# Nanobody substitutions against adenosylhomocysteine nucleosidase

Target, adenosylhomocysteine nucleosidase from Anaerofustis: MIGIIASMDEELYLIKKEMKDLKEEDIKGSRYFIGNIDDKKVVAVKCLTGKVAMACTAQKLIDNFAPDLLINCGVAGGLKTGIEVGDVVLSTKTVQSDMDVTQLGYEVGCVPDIDVTYFVQNKAFNEIAEDIKYDFDFGVYFGNILTADKFVSNNKDKEYLIKTFDGYCTDMETASLAQVCHINDISFAGIRGISDSADEGASTDFKENLRKASDNCAKLLIAVLKKM

Starting nanobody, numbered sequentially along the chain: QLQLVESGGGLVQPGGSLRLSCEASGFTFSRKNNGWYRQAPGKQRELVAFIASDGKTAYADSVKGRFTISRDNAKNTVYLQMNSLRPEDTAIYYCATEIYDEDFEDEDHDYWGKGTPVTVSS

All structures and outcomes here are predicted, not measured, and real binding may differ.

## Step 1: F50E + D108Y

What happens when the nanobody takes F50E in CDR2 and D108Y in CDR3?

Result: Predicted binding is much weaker, and the variant cannot be placed reliably. Binder Phe50 had rested against target Phe206, Lys207 and Leu210, while Asp108 made a backbone hydrogen bond with target Arg211. Burying glutamate on that largely hydrophobic patch is probably costly, though either substitution could contribute.

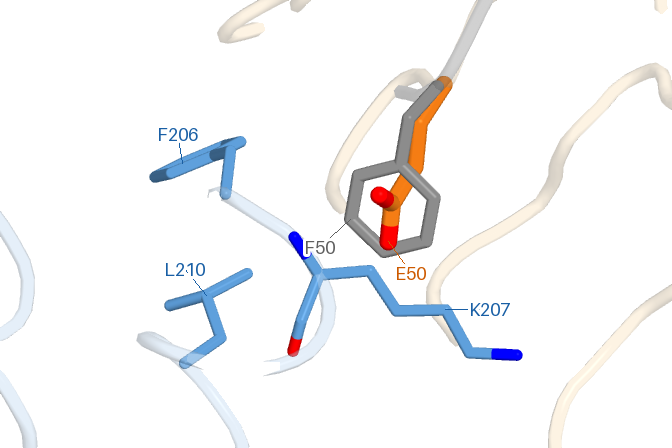
F50E overlaid on the earlier pose, with the old side chain gray, the new one orange, and target Phe206, Lys207 and Leu210 blue. Here and below, any dashes link polar atoms that lie close in one sampled model; the text follows the consensus of the predictions, so the two can differ.

## Step 2: D54F + E107P

How does the starting design respond to D54F in CDR2 and E107P in CDR3?

Result: The pair is expected to help and becomes part of the running best. Binder Asp54 touched target Thr49 and Phe151; Phe54 also reaches Met8, Phe206 and Leu210, suggesting that it fills a hydrophobic pocket. Binder Glu107 only grazed target Arg211, and Pro107 makes no lasting contact, though it may stiffen the loop.

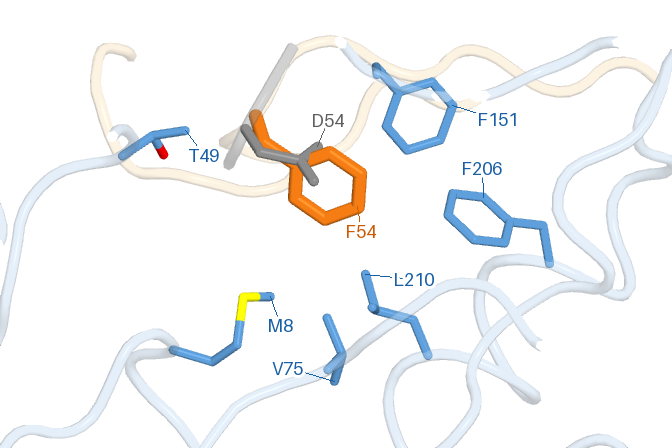
D54F among target Met8, Thr49, Val75, Phe151, Phe206 and Leu210.

## Step 3: F50I + A52R

What follows from F50I + A52R, both in CDR2?

Result: The variant ranks far below the running best, with no dependable binding pose. Isoleucine removes the ring lying against target Phe206, Lys207 and Leu210. Binder Ala52 only brushed that patch, where a long, charged arginine may not fit.

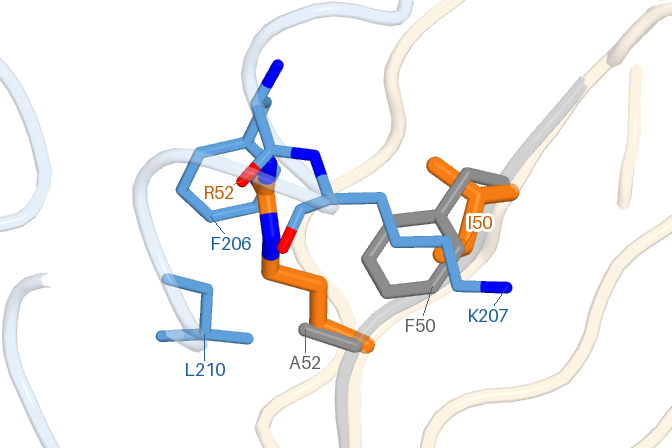
F50I + A52R overlaid on the earlier pose, beside target Phe206, Lys207 and Leu210.

## Step 4: K32Y + E98Q

K32Y in CDR1 and E98Q in CDR3 each remove a charge. What is the effect?

Result: They are expected to reduce affinity greatly. Binder Lys32 formed a salt bridge with target Asp9, and binder Glu98 another with target Lys207. Both replacements still touch those partners, suggesting that contact alone cannot replace charge pairing.

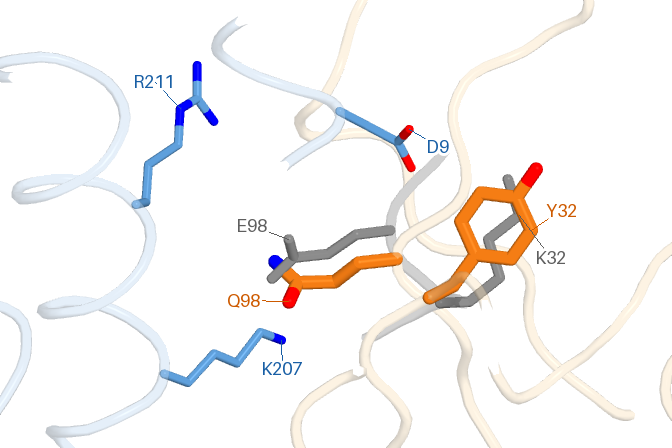
K32Y + E98Q with target Asp9, Lys207 and Arg211.

## Step 5: K32D + D110L

How do K32D in CDR1 and D110L in CDR3 fare?

Result: They are predicted to be very damaging. Binder Asp32 puts a negative charge beside target Asp9, probably turning attraction into repulsion. Binder Leu110 gives up the salt bridge to target Lys207 and finds no stable contact in exchange.

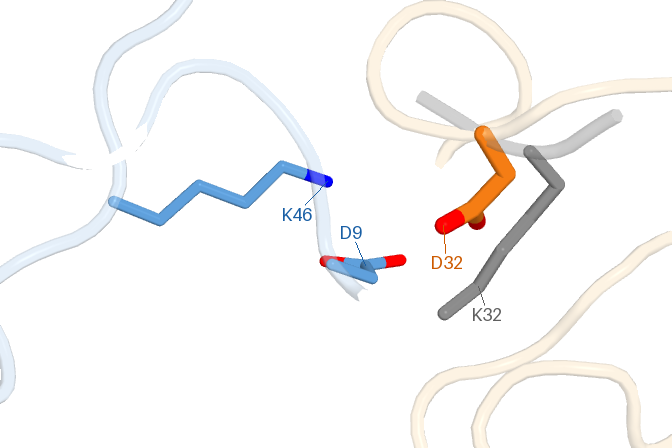
K32D near target Asp9 and Lys46.

## Step 6: F29V + R31E

What do F29V + R31E, both in CDR1, do?

Result: Predicted binding is stronger, and both substitutions are carried forward. Binder Arg31 lay close to the similarly charged target Lys46. Glu31 keeps the contact with target Leu48 and plausibly relieves that repulsion. Binder position 29 has no consistent target contact before or after, although an indirect effect is possible.

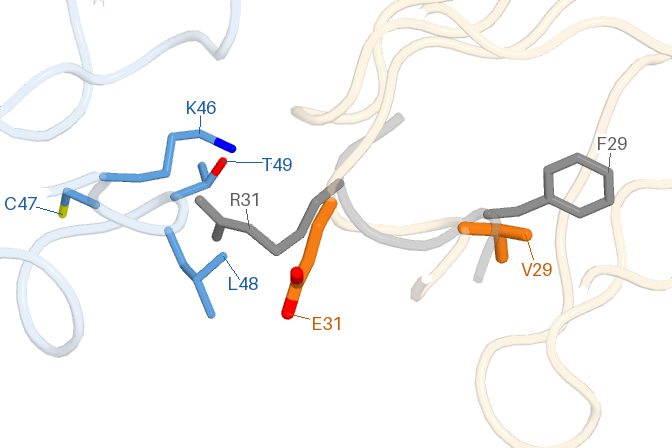
F29V + R31E with target Lys46, Cys47, Leu48 and Thr49.

## Step 7: E102F + D110W

What if two CDR3 acids become aromatic through E102F + D110W?

Result: The change is expected to hurt. Binder Phe102 lies against target Tyr13, Lys16 and Lys17, and binder Trp110 against target Lys207, but the salt bridges to Lys16 and Lys207 disappear. Binder Tyr37 and Glu98 also lose their bonds to Lys207. The new packing apparently does not repay these losses.

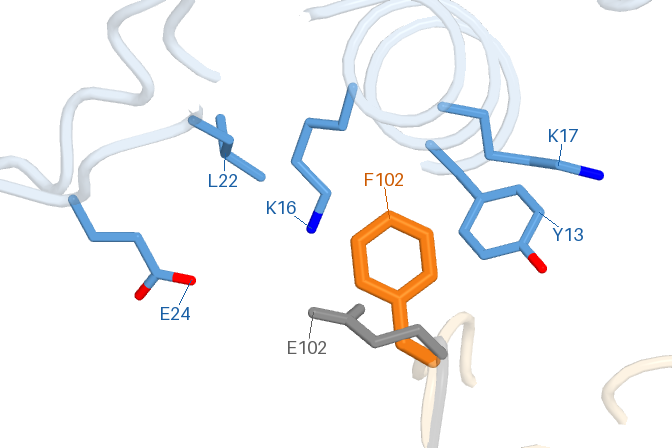
E102F beside target Tyr13, Lys16 and Lys17.

## Step 8: F54D + K56R

Where does the CDR2 pair F54D + K56R rank?

Result: It ranks far lower than the running best. Binder Asp54 retains only target Thr49, abandoning Met8, Val75, Phe151, Phe206 and Leu210. Binder Arg56 preserves lysine's contacts, including the salt bridge to target Asp196, and adds a hydrogen bond to Ser195. The emptied pocket is therefore the likelier cause.

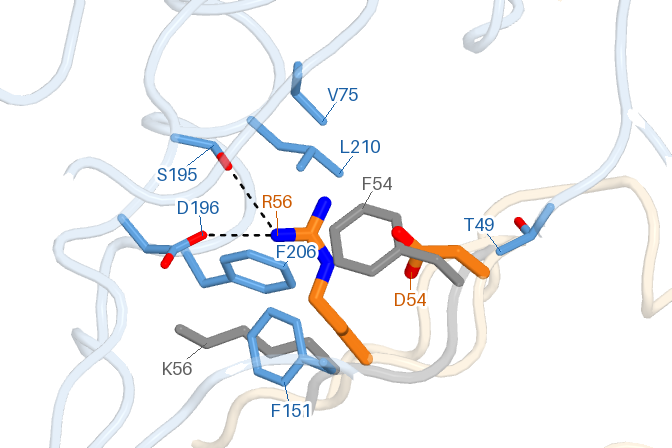
F54D + K56R with target Thr49, Phe151, Ser195, Asp196 and Phe206.

## Step 9: E31F + F50L

What comes of E31F in CDR1 with F50L in CDR2?

Result: Expected affinity falls sharply, and no trustworthy pose emerges. Binder Glu31 had touched target Leu48, and binder Phe50 had covered target Phe206, Lys207 and Leu210. Leucine may be a poor stand-in for the flat ring, but its effect cannot be separated from that of E31F.

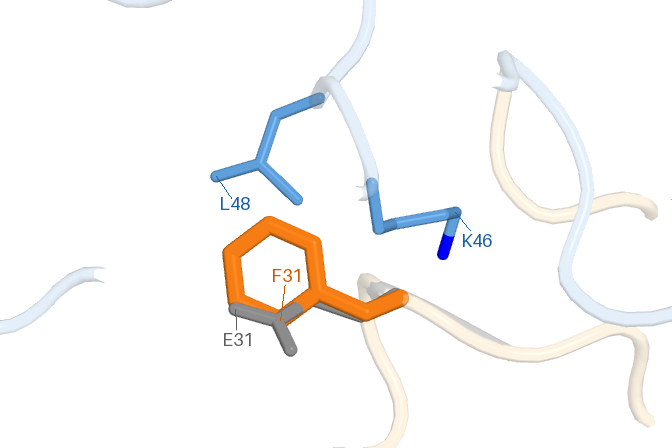
E31F overlaid on the earlier pose, near target Lys46 and Leu48.

## Step 10: Y59M + D110G

How do Y59M in CDR2 and D110G in CDR3 affect the design?

Result: Predicted binding is weaker. Binder position 59 only skims target Ala202, Ser203 and Thr204 with either side chain. Binder Gly110 loses the salt bridge to target Lys207, which also loses its hydrogen bond with binder Tyr37. That loosened grip probably matters more.

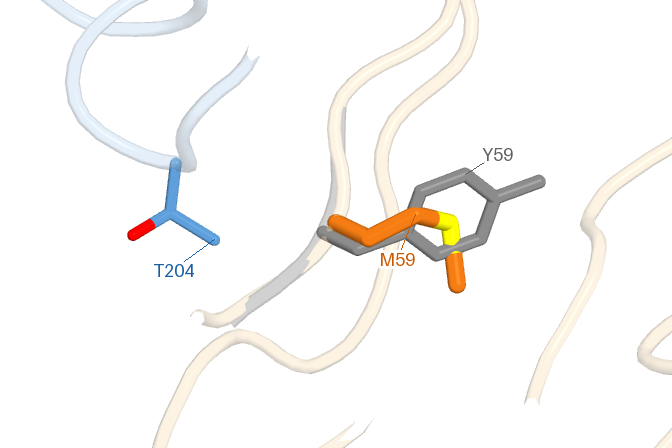
Y59M beside target Thr204.

## Step 11: K56F + Y100L

What is the outcome of K56F in CDR2 with Y100L in CDR3?

Result: The pair is expected to hurt considerably. Binder Phe56 still touches target Phe151 and Phe206 but cannot form the salt bridge to Asp196. Binder Leu100 still meets target Asp9, Glu10 and Tyr13 but lacks tyrosine's hydrogen bonds to Glu10 and Arg211. With packing at both positions retained, the missing polar bonds are the likely explanation.

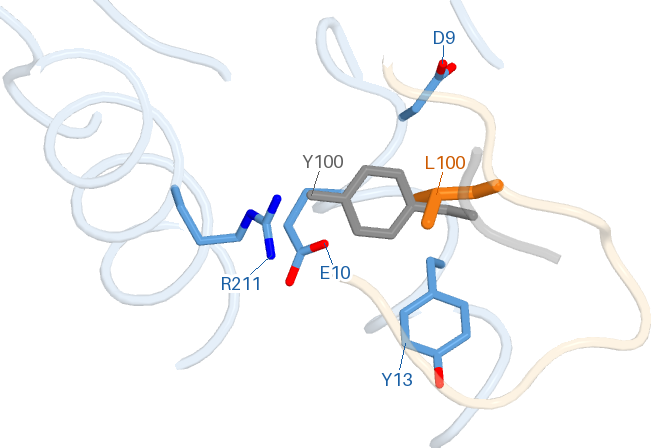
Y100L with target Asp9, Glu10, Tyr13 and Arg211.

## Step 12: K32Y + F54W

How does K32Y in CDR1 combine with F54W in CDR2?

Result: The variant ranks lower. Binder Trp54 reaches the same pocket residues as phenylalanine. Binder Tyr32 touches target Asp9 without the former salt bridge, and binder Glu98 loses its bridge to target Lys207. The larger ring seems not to compensate for the lost charge pairs.

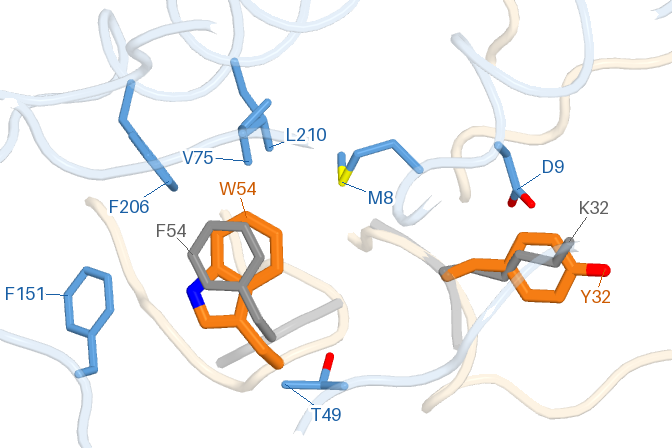
K32Y + F54W with target Met8, Asp9, Val75, Phe151 and Phe206.

## Step 13: K56W + Y100D

What happens with K56W in CDR2 and Y100D in CDR3?

Result: They are predicted to be severely damaging, leaving the binding pose uncertain. Tryptophan cannot reproduce binder Lys56's salt bridge to target Asp196. Aspartate removes binder Tyr100's ring from target Tyr13 and would bring negative charge toward Asp9 and Glu10, where repulsion is plausible.

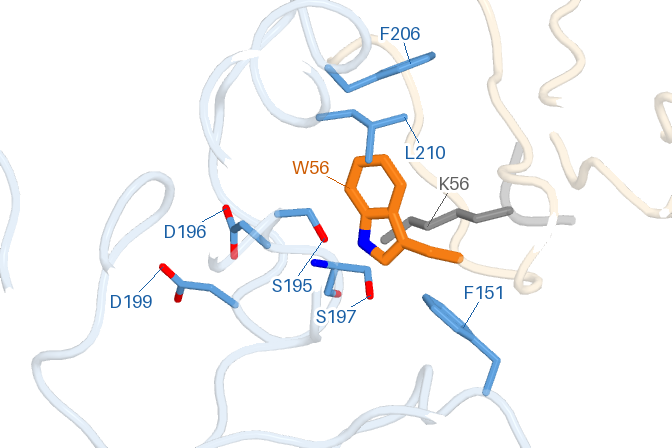
K56W overlaid on the earlier pose, near target Phe151, Asp196 and Phe206.

## Step 14: A52F + K56F

What does adding two rings to CDR2 through A52F + K56F do?

Result: It is expected to reduce affinity substantially. Binder Phe52 extends beyond alanine's contact with target Phe206 to Lys207 and Leu210, but binder Phe50 loses hold of Phe206 and Leu210, suggesting crowding. Binder Phe56 keeps only target Phe206, losing Phe151 and the Asp196 salt bridge.

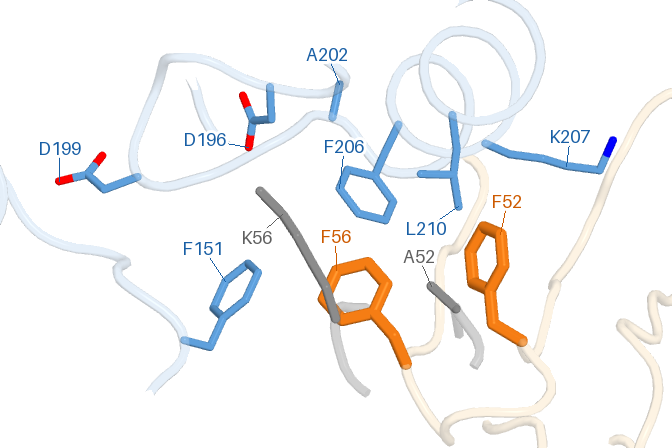
A52F + K56F with target Phe151, Asp196, Phe206, Lys207 and Leu210.

## F29V + R31E + D54F + E107P

The overall best design combines steps 2 and 6. It ranks far above the start, with moderate confidence in its predicted interface.

Final sequence: QLQLVESGGGLVQPGGSLRLSCEASGFTVSEKNNGWYRQAPGKQRELVAFIASFGKTAYADSVKGRFTISRDNAKNTVYLQMNSLRPEDTAIYYCATEIYDEDFEDPDHDYWGKGTPVTVSS

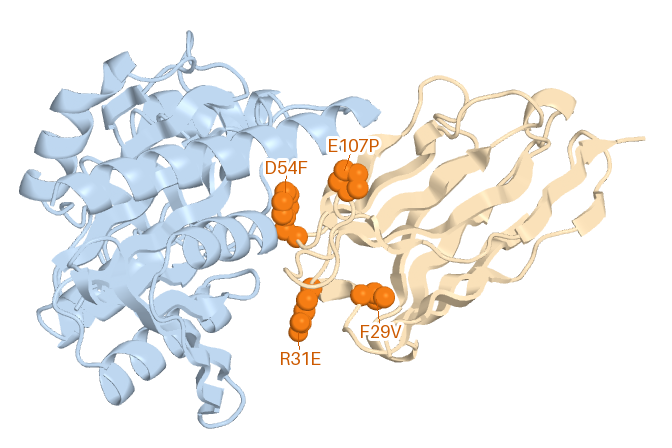
The final complex, with the target pale blue, the binder pale orange and the substituted side chains as orange spheres.

The predictions favor an aromatic core in CDR2: binder Phe50 against target Phe206, Lys207 and Leu210, and binder Phe54 in the pocket lined by target Met8, Val75 and Phe151. A small residue at binder position 52 appears to leave them room.

Around that core, they favor complementary charges: binder Lys32 and Lys56 for target Asp9 and Asp196, binder Glu98 and Asp110 for target Lys207, and binder Glu102 for target Lys16. Binder Tyr100 supplies both packing and hydrogen bonds, the latter to target Glu10 and Arg211.

Because substitutions came in pairs, these individual preferences are inferences. The predictions argue against like charges at close range, such as binder Arg31 beside target Lys46, against charged side chains in the hydrophobic core, and against trading salt bridges for hydrophobic bulk.